# Nanobody mutations against an actinomycete SH3 domain-containing protein

The target is an SH3 domain-containing protein from Actinomycetes: MFVLTCDHQIPNRPPLRVEVDDEVVVEHRTSDWPEFVFVTAYKGSGWVPARHLAIDGNTATVIRPYDTTELAARVGERVERIHNDAQSGWSWCRNDRGEEGWVPNRSLDQLN

The starting binder is a nanobody (VHH), numbered sequentially along its chain like the target: EVQLVESGGGLVQAGGSLRLSCVASGITISDRTMAWYRQPPGNERDWVATIIGDQTQYADSVKGRFTVSRDNAKNTLYLQMNSLEPEDTATYYCWDNNSEIWGQGTLVTVSS

Backbone model:
């Protein structure tokens, strides 16, 4: 069981899910998260780990699926960590309402 | 200030048609990437259709029934919805990818 140590606000843009062999356009956007690349597809845009992409110039092919959904949460809220992606520094979490999404590891503290 | 205002929602019987409008201000919609999303009651917001320049793409569930278009002179994006089904019941939102702005939504209710 984990607790939020600060609020996690989610982006205003809709979540994007990409599947293997999807083609995406790579956009140059600055980020605090060096593992991530901003991509645009027909059904949305979002940050995807570079290791999920085969990048060729301004385009990329998806080589591993990714769901960009983030979980909004307030400081003090408790969540279950389902999967820790240590390379990206994010964990896929579930709240007590059954909602799921990514939360930054730096915003989580383990309850012991 | 960028604003998107949807209209044209309402109650319609299954098999019917409805045209939604999204009037933009603060931007010129020509050649922009814009989209329609919908949020069924109690569910997440789902992608419906995207227009990029003159090219369009549709979710499989609406392909052949829905048509996205724009009228540059009226600065208005349209969603023509034909052969409506109860599963199309949702609040429909206009989205501008560049400004990352949503409209306030318009409710469509399809009765059996």
């Amino acid at each position: 069981m984990f607790v939020l140590t600060c609020d996690h606000q989610i982006p205003n843009r809709p979540p994007l899910r990409v599947e293997v062999d999807d083609e995406v356009v790579v956009e140059h956007r600055t980020s605090d998260w060096p593992e991530f690349v901003f991509v645009t597809a027909y059904k949305g845009s979002g940050w995807v780990p570079a290791r999920h992409l085969a990048i060729d110039g301004n385009t990329a092919t998806v080589i591993r699926p990714y769901d960009t959904t983030e979980l909004a949460a307030r400081v003090g809220e408790r969540v279950e960590r389902i999967h820790n992606d240590a390379q990206s520094g994010w964990s896929w979490c579930r709240n007590d309402r059954g909602e799921e999404g990514w939360v930054p590891n730096r915003s989580l503290d383990q309850l012991n | 200030e960028v604003q998107l205002v949807e209209s044209g929602g309402g109650l319609v019987q299954a098999g019917g048609s409805l045209r939604l409008s999204c009037v933009a201000s603060g931007i010129t919609i020509s050649d922009r990437t814009m989209a329609w999303y919908r949020q069924p009651p109690g569910n997440e917001r789902d992608w419906v259709a995207t227009i990029i320049g003159d090219q369009t793409q549709y979710a499989d569930s609406v392909k052949g029934r829905f048509t996205v278009s724009r009228d540059n002179a009226k600065n208005t994006l349209y969603l023509q919805m034909n052969s409506l089904e109860p599963e199309d019941t949702a609040t429909y939102y206009c989205w501008d990818n560049n400004s990352e702005i949503w409209g306030q939504g318009t409710l469509v209710t399809v009765s059996s």

Every structure and outcome below is a computed view of the interface, and none is a laboratory measurement.

## CDR2 and CDR3 facing the target's loops

If Q57L is introduced into the starting nanobody, the initial working design, the predicted verdict is weaker binding. The binder's Gln57, in CDR2, rests against the ring of the target's Tyr42. With leucine there, the nanobody has no reliable placement on the target. Leucine is more hydrophobic but branches earlier and lacks the flat, polar amide, so hydrophobicity alone seems insufficient beside this tyrosine. The mutation is dropped.

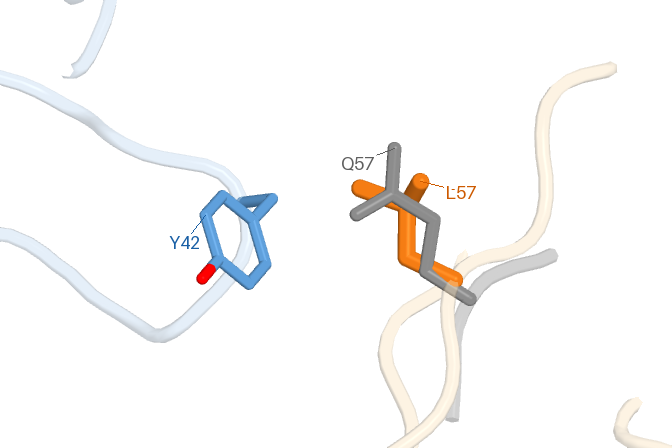
Q57L beside the target's Tyr42, with the old side chain in gray, the new one in orange and target residues in blue. Here and below, any dashes link polar atoms that lie close in one sampled model; only those that persist from model to model count as bonds in the text.

With T50I+E100Q, predicted binding goes down sharply. In the working design, Thr50 of CDR2 hydrogen bonds to the backbone of the target's Tyr42. Glu100 of CDR3 forms salt bridges with the target's Arg13 and Arg29, and a backbone hydrogen bond links it to Asn12. Isoleucine has no hydroxyl and glutamine has no charge, so two separate parts of the interface lose polar chemistry at once. The complex becomes uncertain, and either mutation could be responsible. Neither is kept.

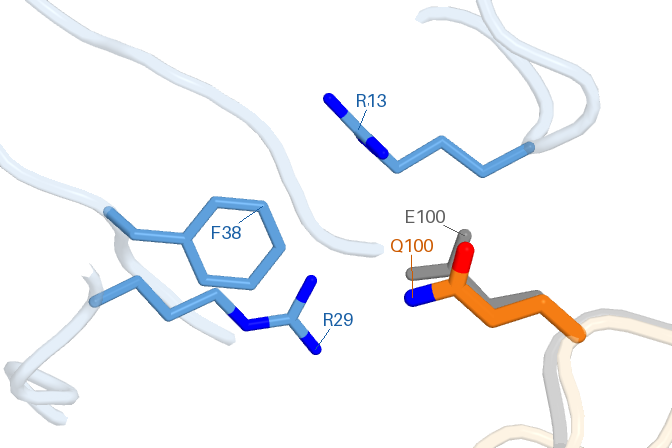
E100Q near the target's Arg13, Arg29 and Phe38, with the variant laid onto the earlier design's pose.

Here T50L+E100K greatly lowers predicted binding. Leucine, like isoleucine, cannot supply the hydrogen bond from the binder's Thr50 to the target backbone. Lysine puts a positive charge where Glu100 pairs with the target's arginines, which would be expected to turn attraction into repulsion. No dependable binding arrangement emerges, the two effects cannot be separated, and the working design stays as it is.

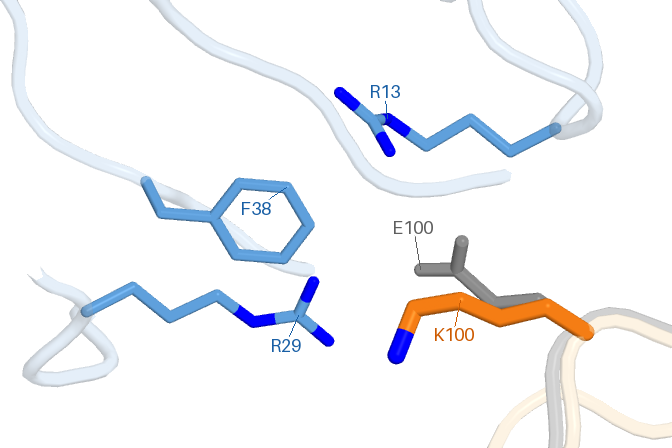
E100K, overlaid on the earlier design's pose, with the target's Arg13, Arg29 and Phe38.

Computed affinity following T50I+Q57F turns out far lower. Both binder positions touch the target's Tyr42, Thr50 at its backbone and Gln57 through side-chain contact, and the variant cannot be placed with any certainty. Glu100 is intact this time, so changes in CDR2 are enough to unsettle the complex. The missing hydroxyl is a plausible cause, but this pair does not separate it from the new aromatic ring. The design is set aside.

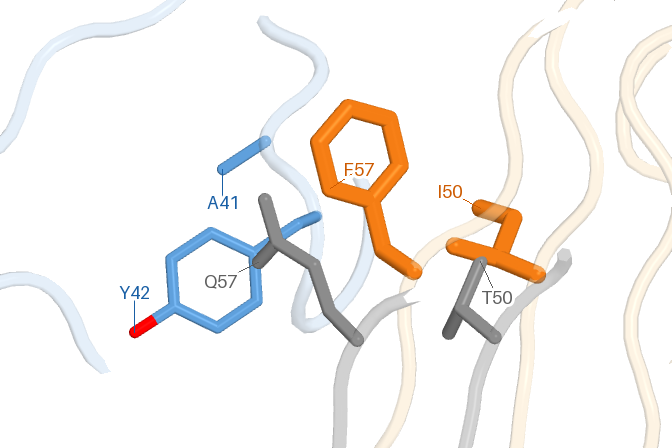
T50I+Q57F beside the target's Ala41 and Tyr42.

## CDR3 at Ser45 and the arginines

Carrying N97L, the binder is predicted to bind less well than the working design. Its Asn97, in CDR3, hydrogen bonds to Ser45 on a strand of the target. Leucine is similar in size but has no side-chain donor or acceptor, and the modelled docking becomes unreliable. Since this is a lone mutation, it suggests that filling the space is not enough and that the polar amide matters. Asn97 stays.

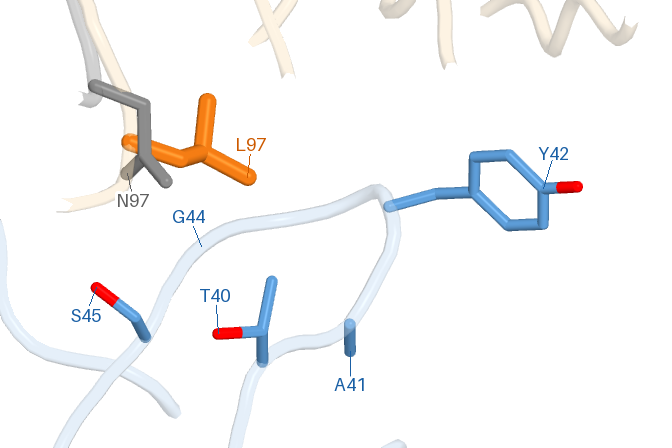
N97L with the target's Thr40, Ala41, Tyr42, Gly44 and Ser45.

Next is E100D, and predicted affinity for the target is much worse. Aspartate preserves the negative charge of the binder's Glu100 but is one methylene shorter. Even this conservative change leaves the nanobody without a well-defined position. A reasonable inference is that the carboxylate needs glutamate's reach to meet the target's Arg13 and Arg29 while the backbone hydrogen bond with Asn12 stays in place. Glu100 is retained.

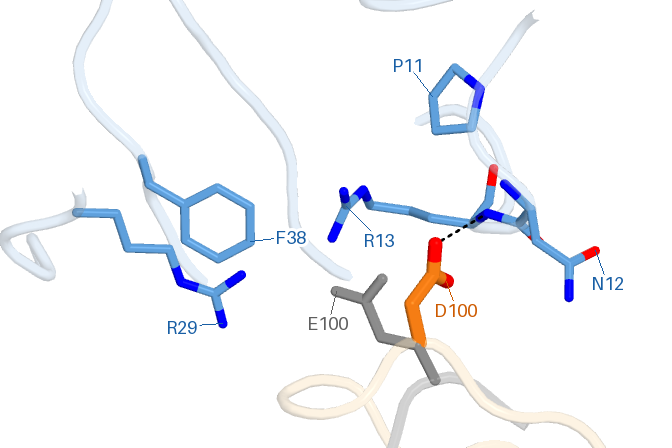
E100D near the target's Asn12, Arg13 and Arg29.

## The three CDRs around Ala41, Ser45 and Arg13

If T33Q+Q57F is introduced, the predicted verdict is improved binding. The binder's Thr33, in CDR1, has no steady contact with the target, whereas the longer Gln33 reaches the backbone of the target's Ala41 and hydrogen bonds to it. Phe57 lies against the target's Tyr42 as Gln57 does, now offering one aromatic ring to another. Either change or both may contribute. Phe57 is evidently tolerated in this setting, which casts more suspicion on T50I in the earlier pair. T33Q+Q57F becomes the working design.

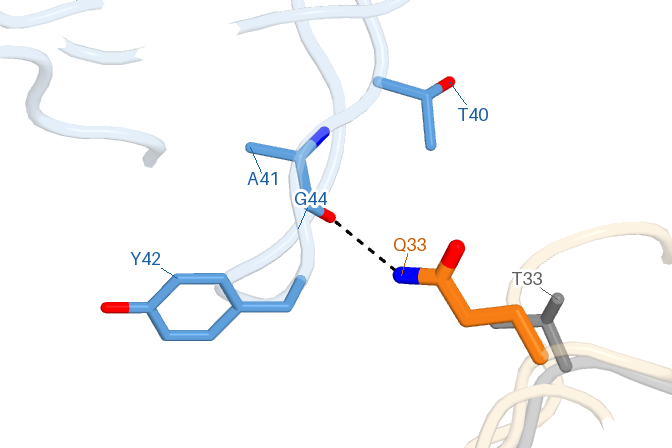
T33Q beside the target's Thr40, Ala41, Tyr42 and Gly44.

With F57L+E100W, predicted binding drops steeply. In the working design, the binder's Phe57 touches the target's Tyr42, and Glu100 holds a salt bridge to Arg13 along with the backbone hydrogen bond to Asn12. The variant trades the ring for leucine, already unfavorable in the starting design, and the carboxylate for a bulky, neutral indole. It finds no trustworthy fit. Tryptophan can stack against arginine, but nothing here suggests that this replaces the charge pair. Both mutations are discarded.

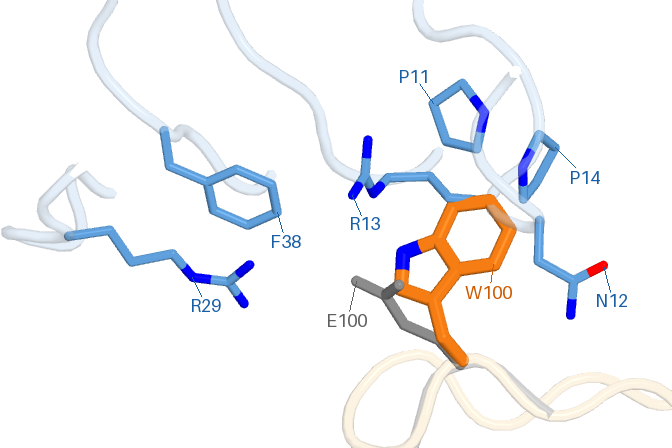
E100W, placed on the earlier design's pose, among the target's Asn12, Arg13, Pro14 and Arg29.

Here N97G lowers predicted binding by a large margin. Glycine removes the binder side chain that hydrogen bonds to the target's Ser45, and the arrangement of the complex is no longer clear. Added flexibility in CDR3 may also play a part. Leucine and glycine differ greatly in size, yet both lack the amide, which points to that group as the feature that counts. The working design keeps Asn97.

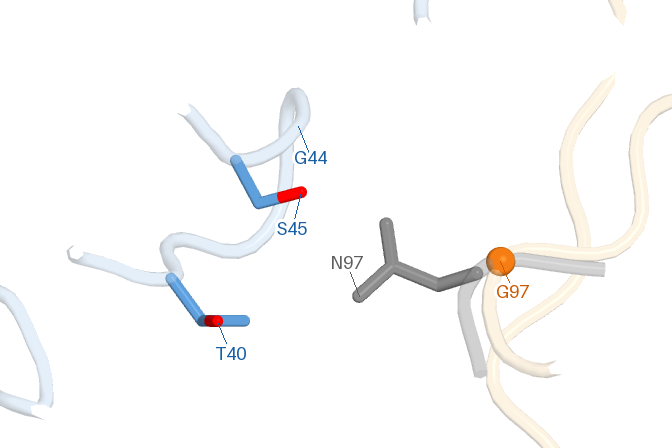
N97G next to the target's Thr40, Gly44 and Ser45.

## CDR1 and CDR2 along the Tyr42 loop

Modelled affinity following Q33I+T50S turns out much lower. Isoleucine cannot reproduce the hydrogen bond from the binder's Gln33 to the backbone of the target's Ala41. Serine keeps the hydroxyl of Thr50 but loses its methyl group, and in the working design that threonine both hydrogen bonds to and nestles against the target's Tyr42. The variant has no convincing placement, so it remains open whether serine alone would be tolerated. Neither mutation is carried forward.

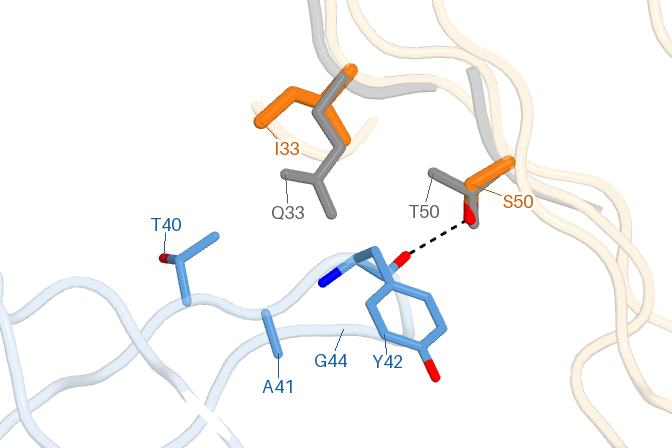
Q33I+T50S with the target's Thr40, Ala41, Tyr42 and Gly44.

Carrying I52V+F57V, the binder is expected to bind more weakly than the working design. Its Ile52 and Phe57, both in CDR2, lie against the target's Tyr42, and both valines still touch that residue. The contact partner is unchanged, but each side chain is smaller, so the likely cost is less surface buried around the tyrosine. How that cost divides between the positions is unknown. The pair is not adopted.

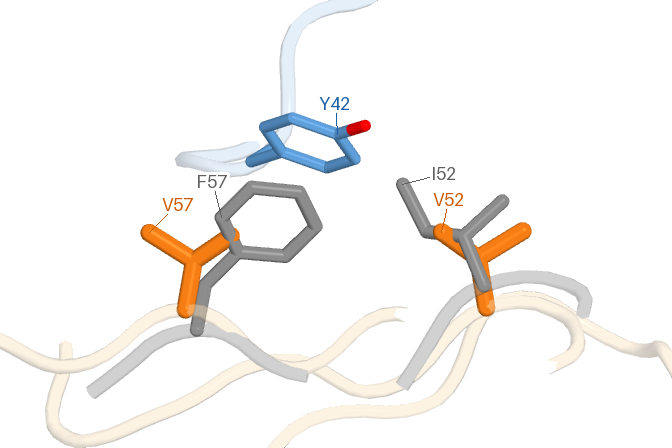
I52V+F57V around the target's Tyr42.

Next is I52W, and predicted affinity for the target is improved. The binder's Ile52 touches only the target's Tyr42, while Trp52 keeps that contact and extends over Val25, Thr40 and Ala41. The binder's Gln33 also gains a hydrogen bond to the backbone of Tyr42. This gain belongs to a single mutation, probably because the broad indole covers a largely nonpolar patch that isoleucine cannot span. Trp52 joins the working design.

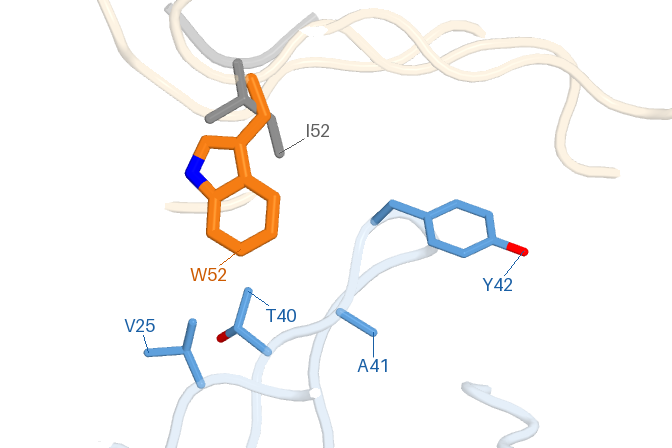
I52W with the target's Val25, Thr40, Ala41 and Tyr42.

## CDR1, CDR2 and CDR3 in and around the contact surface

If R32D+S99N is introduced, the computed verdict is stronger binding. Neither binder position, 32 in CDR1 or 99 in CDR3, has a steady target contact before or after. The differences appear elsewhere: the binder's Asn97 now touches the target's Gly44, Glu100 regains its salt bridge with Arg29, and Gln33 loses its hydrogen bond to the Tyr42 backbone. Direct contacts at the mutated sites do not explain the result. A shift in loop shape or overall charge is possible, though neither mutation can be credited alone. Both enter the working design.

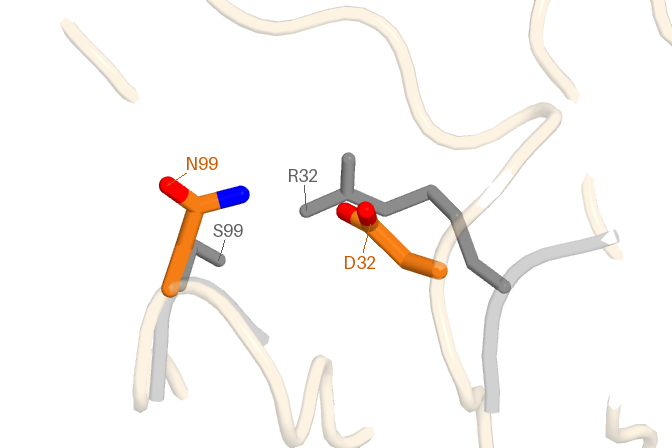
R32D+S99N, with no target residue close enough to be drawn.

With Q33S+F57V, predicted binding goes down markedly. Serine is polar but probably too short to make the hydrogen bond from the binder's Gln33 to the backbone of the target's Ala41. Valine removes the ring that Phe57 sets against the target's Tyr42. The docking becomes uncertain even with Trp52 present, suggesting that the tryptophan cannot make up for both losses together. The working design is unchanged.

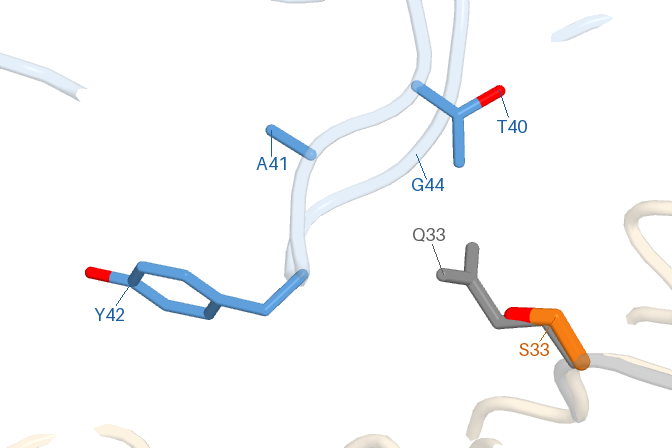
Q33S near the target's Thr40, Ala41, Tyr42 and Gly44, with the variant superposed on the earlier design's pose.

Here F57Y+N97P lowers predicted binding. The binder's Tyr57 stays against the target's Tyr42, much as Phe57 does. Pro97, however, has no steady target contact, whereas Asn97 touches the target's Gly44 and hydrogen bonds to Ser45. The binder's framework Tyr37 also loses its hydrogen bond to the backbone of the target's Lys43. The contacts make proline the likelier cause, in line with the other replacements of Asn97, although Tyr57 is not tested alone. Neither is kept.

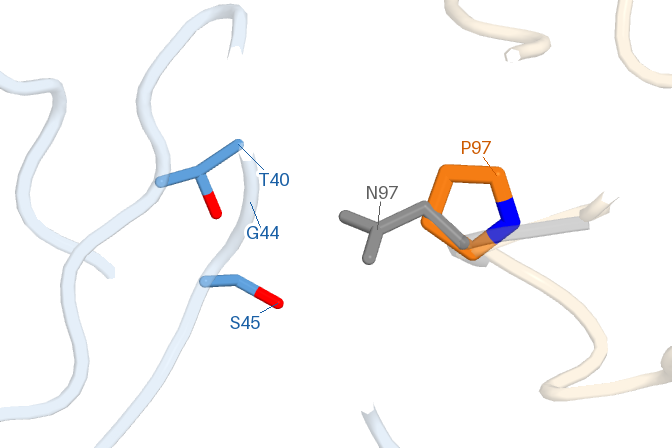
N97P beside the target's Thr40, Gly44 and Ser45.

Predicted affinity following W95F+N97V turns out far lower. In CDR3, Phe95 retains the contacts of Trp95 with the target's Arg13 and Pro14, though with a smaller ring. Val97 only grazes the target's Ser45, giving up the hydrogen bond and the Gly44 contact. The binder's Tyr37 again loses its bond to the Lys43 backbone, and Glu100 lies closer against Arg13 but loses its salt bridge to Arg29. The disturbance thus spreads beyond the mutated residues. Loss of the amide fits the earlier results, but W95F may share the blame, and both are dropped.

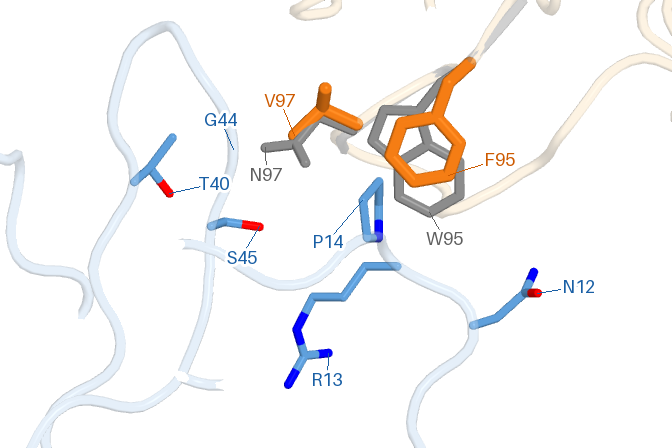
W95F+N97V with the target's Arg13, Pro14, Gly44 and Ser45.

## The whole interface

The best design overall carries R32D+T33Q+I52W+Q57F+S99N. It is predicted to bind far better than the starting nanobody, and its modelled interface is well defined.

Its sequence is: EVQLVESGGGLVQAGGSLRLSCVASGITISDDQMAWYRQPPGNERDWVATIWGDQTFYADSVKGRFTVSRDNAKNTLYLQMNSLEPEDTATYYCWDNNNEIWGQGTLVTVSS

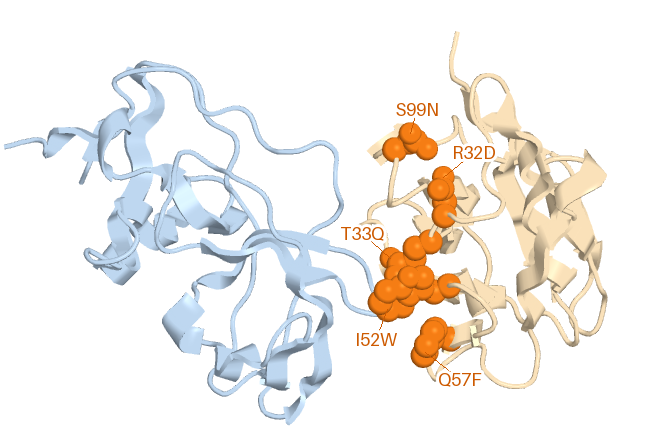
The whole final complex, with the target in pale blue, the binder in pale orange and the side chains that differ from the start as orange spheres.

Around the target's Tyr42, the predictions favor large aromatic side chains on the binder. Trp52 has the clearest support, reaching across Val25, Thr40 and Ala41 as well, while Phe57 and the framework Trp47 also lie against the tyrosine. Polar groups meet the backbone of the same loop: Gln33 at Ala41, Thr50 at Tyr42 and Tyr37 at Lys43. Beside them, the target's Gly44 and Ser45 are best served by the amide of Asn97.

At the target's Arg13 and Arg29, the predictions favor a negative charge with the full reach of Glu100. The binder's Trp95, Trp102 and Tyr37 surround the nearby Pro14, and Trp102 hydrogen bonds to the backbone of Asn12, although none of these three is mutated on its own. Asp32 and Asn99 are favored as a pair, without steady contacts of their own.

The predictions argue against shortening Glu100, replacing Asn97 with a nonpolar residue or glycine, and putting leucine at binder position 57. On the weaker evidence of paired mutations, they also argue against neutralizing or reversing the charge at 100, replacing Thr50 or Gln33, and shrinking positions 52 and 57 to valine. What they favor is broad aromatic coverage around the target's Tyr42, with the surrounding hydrogen bonds and salt bridges left intact.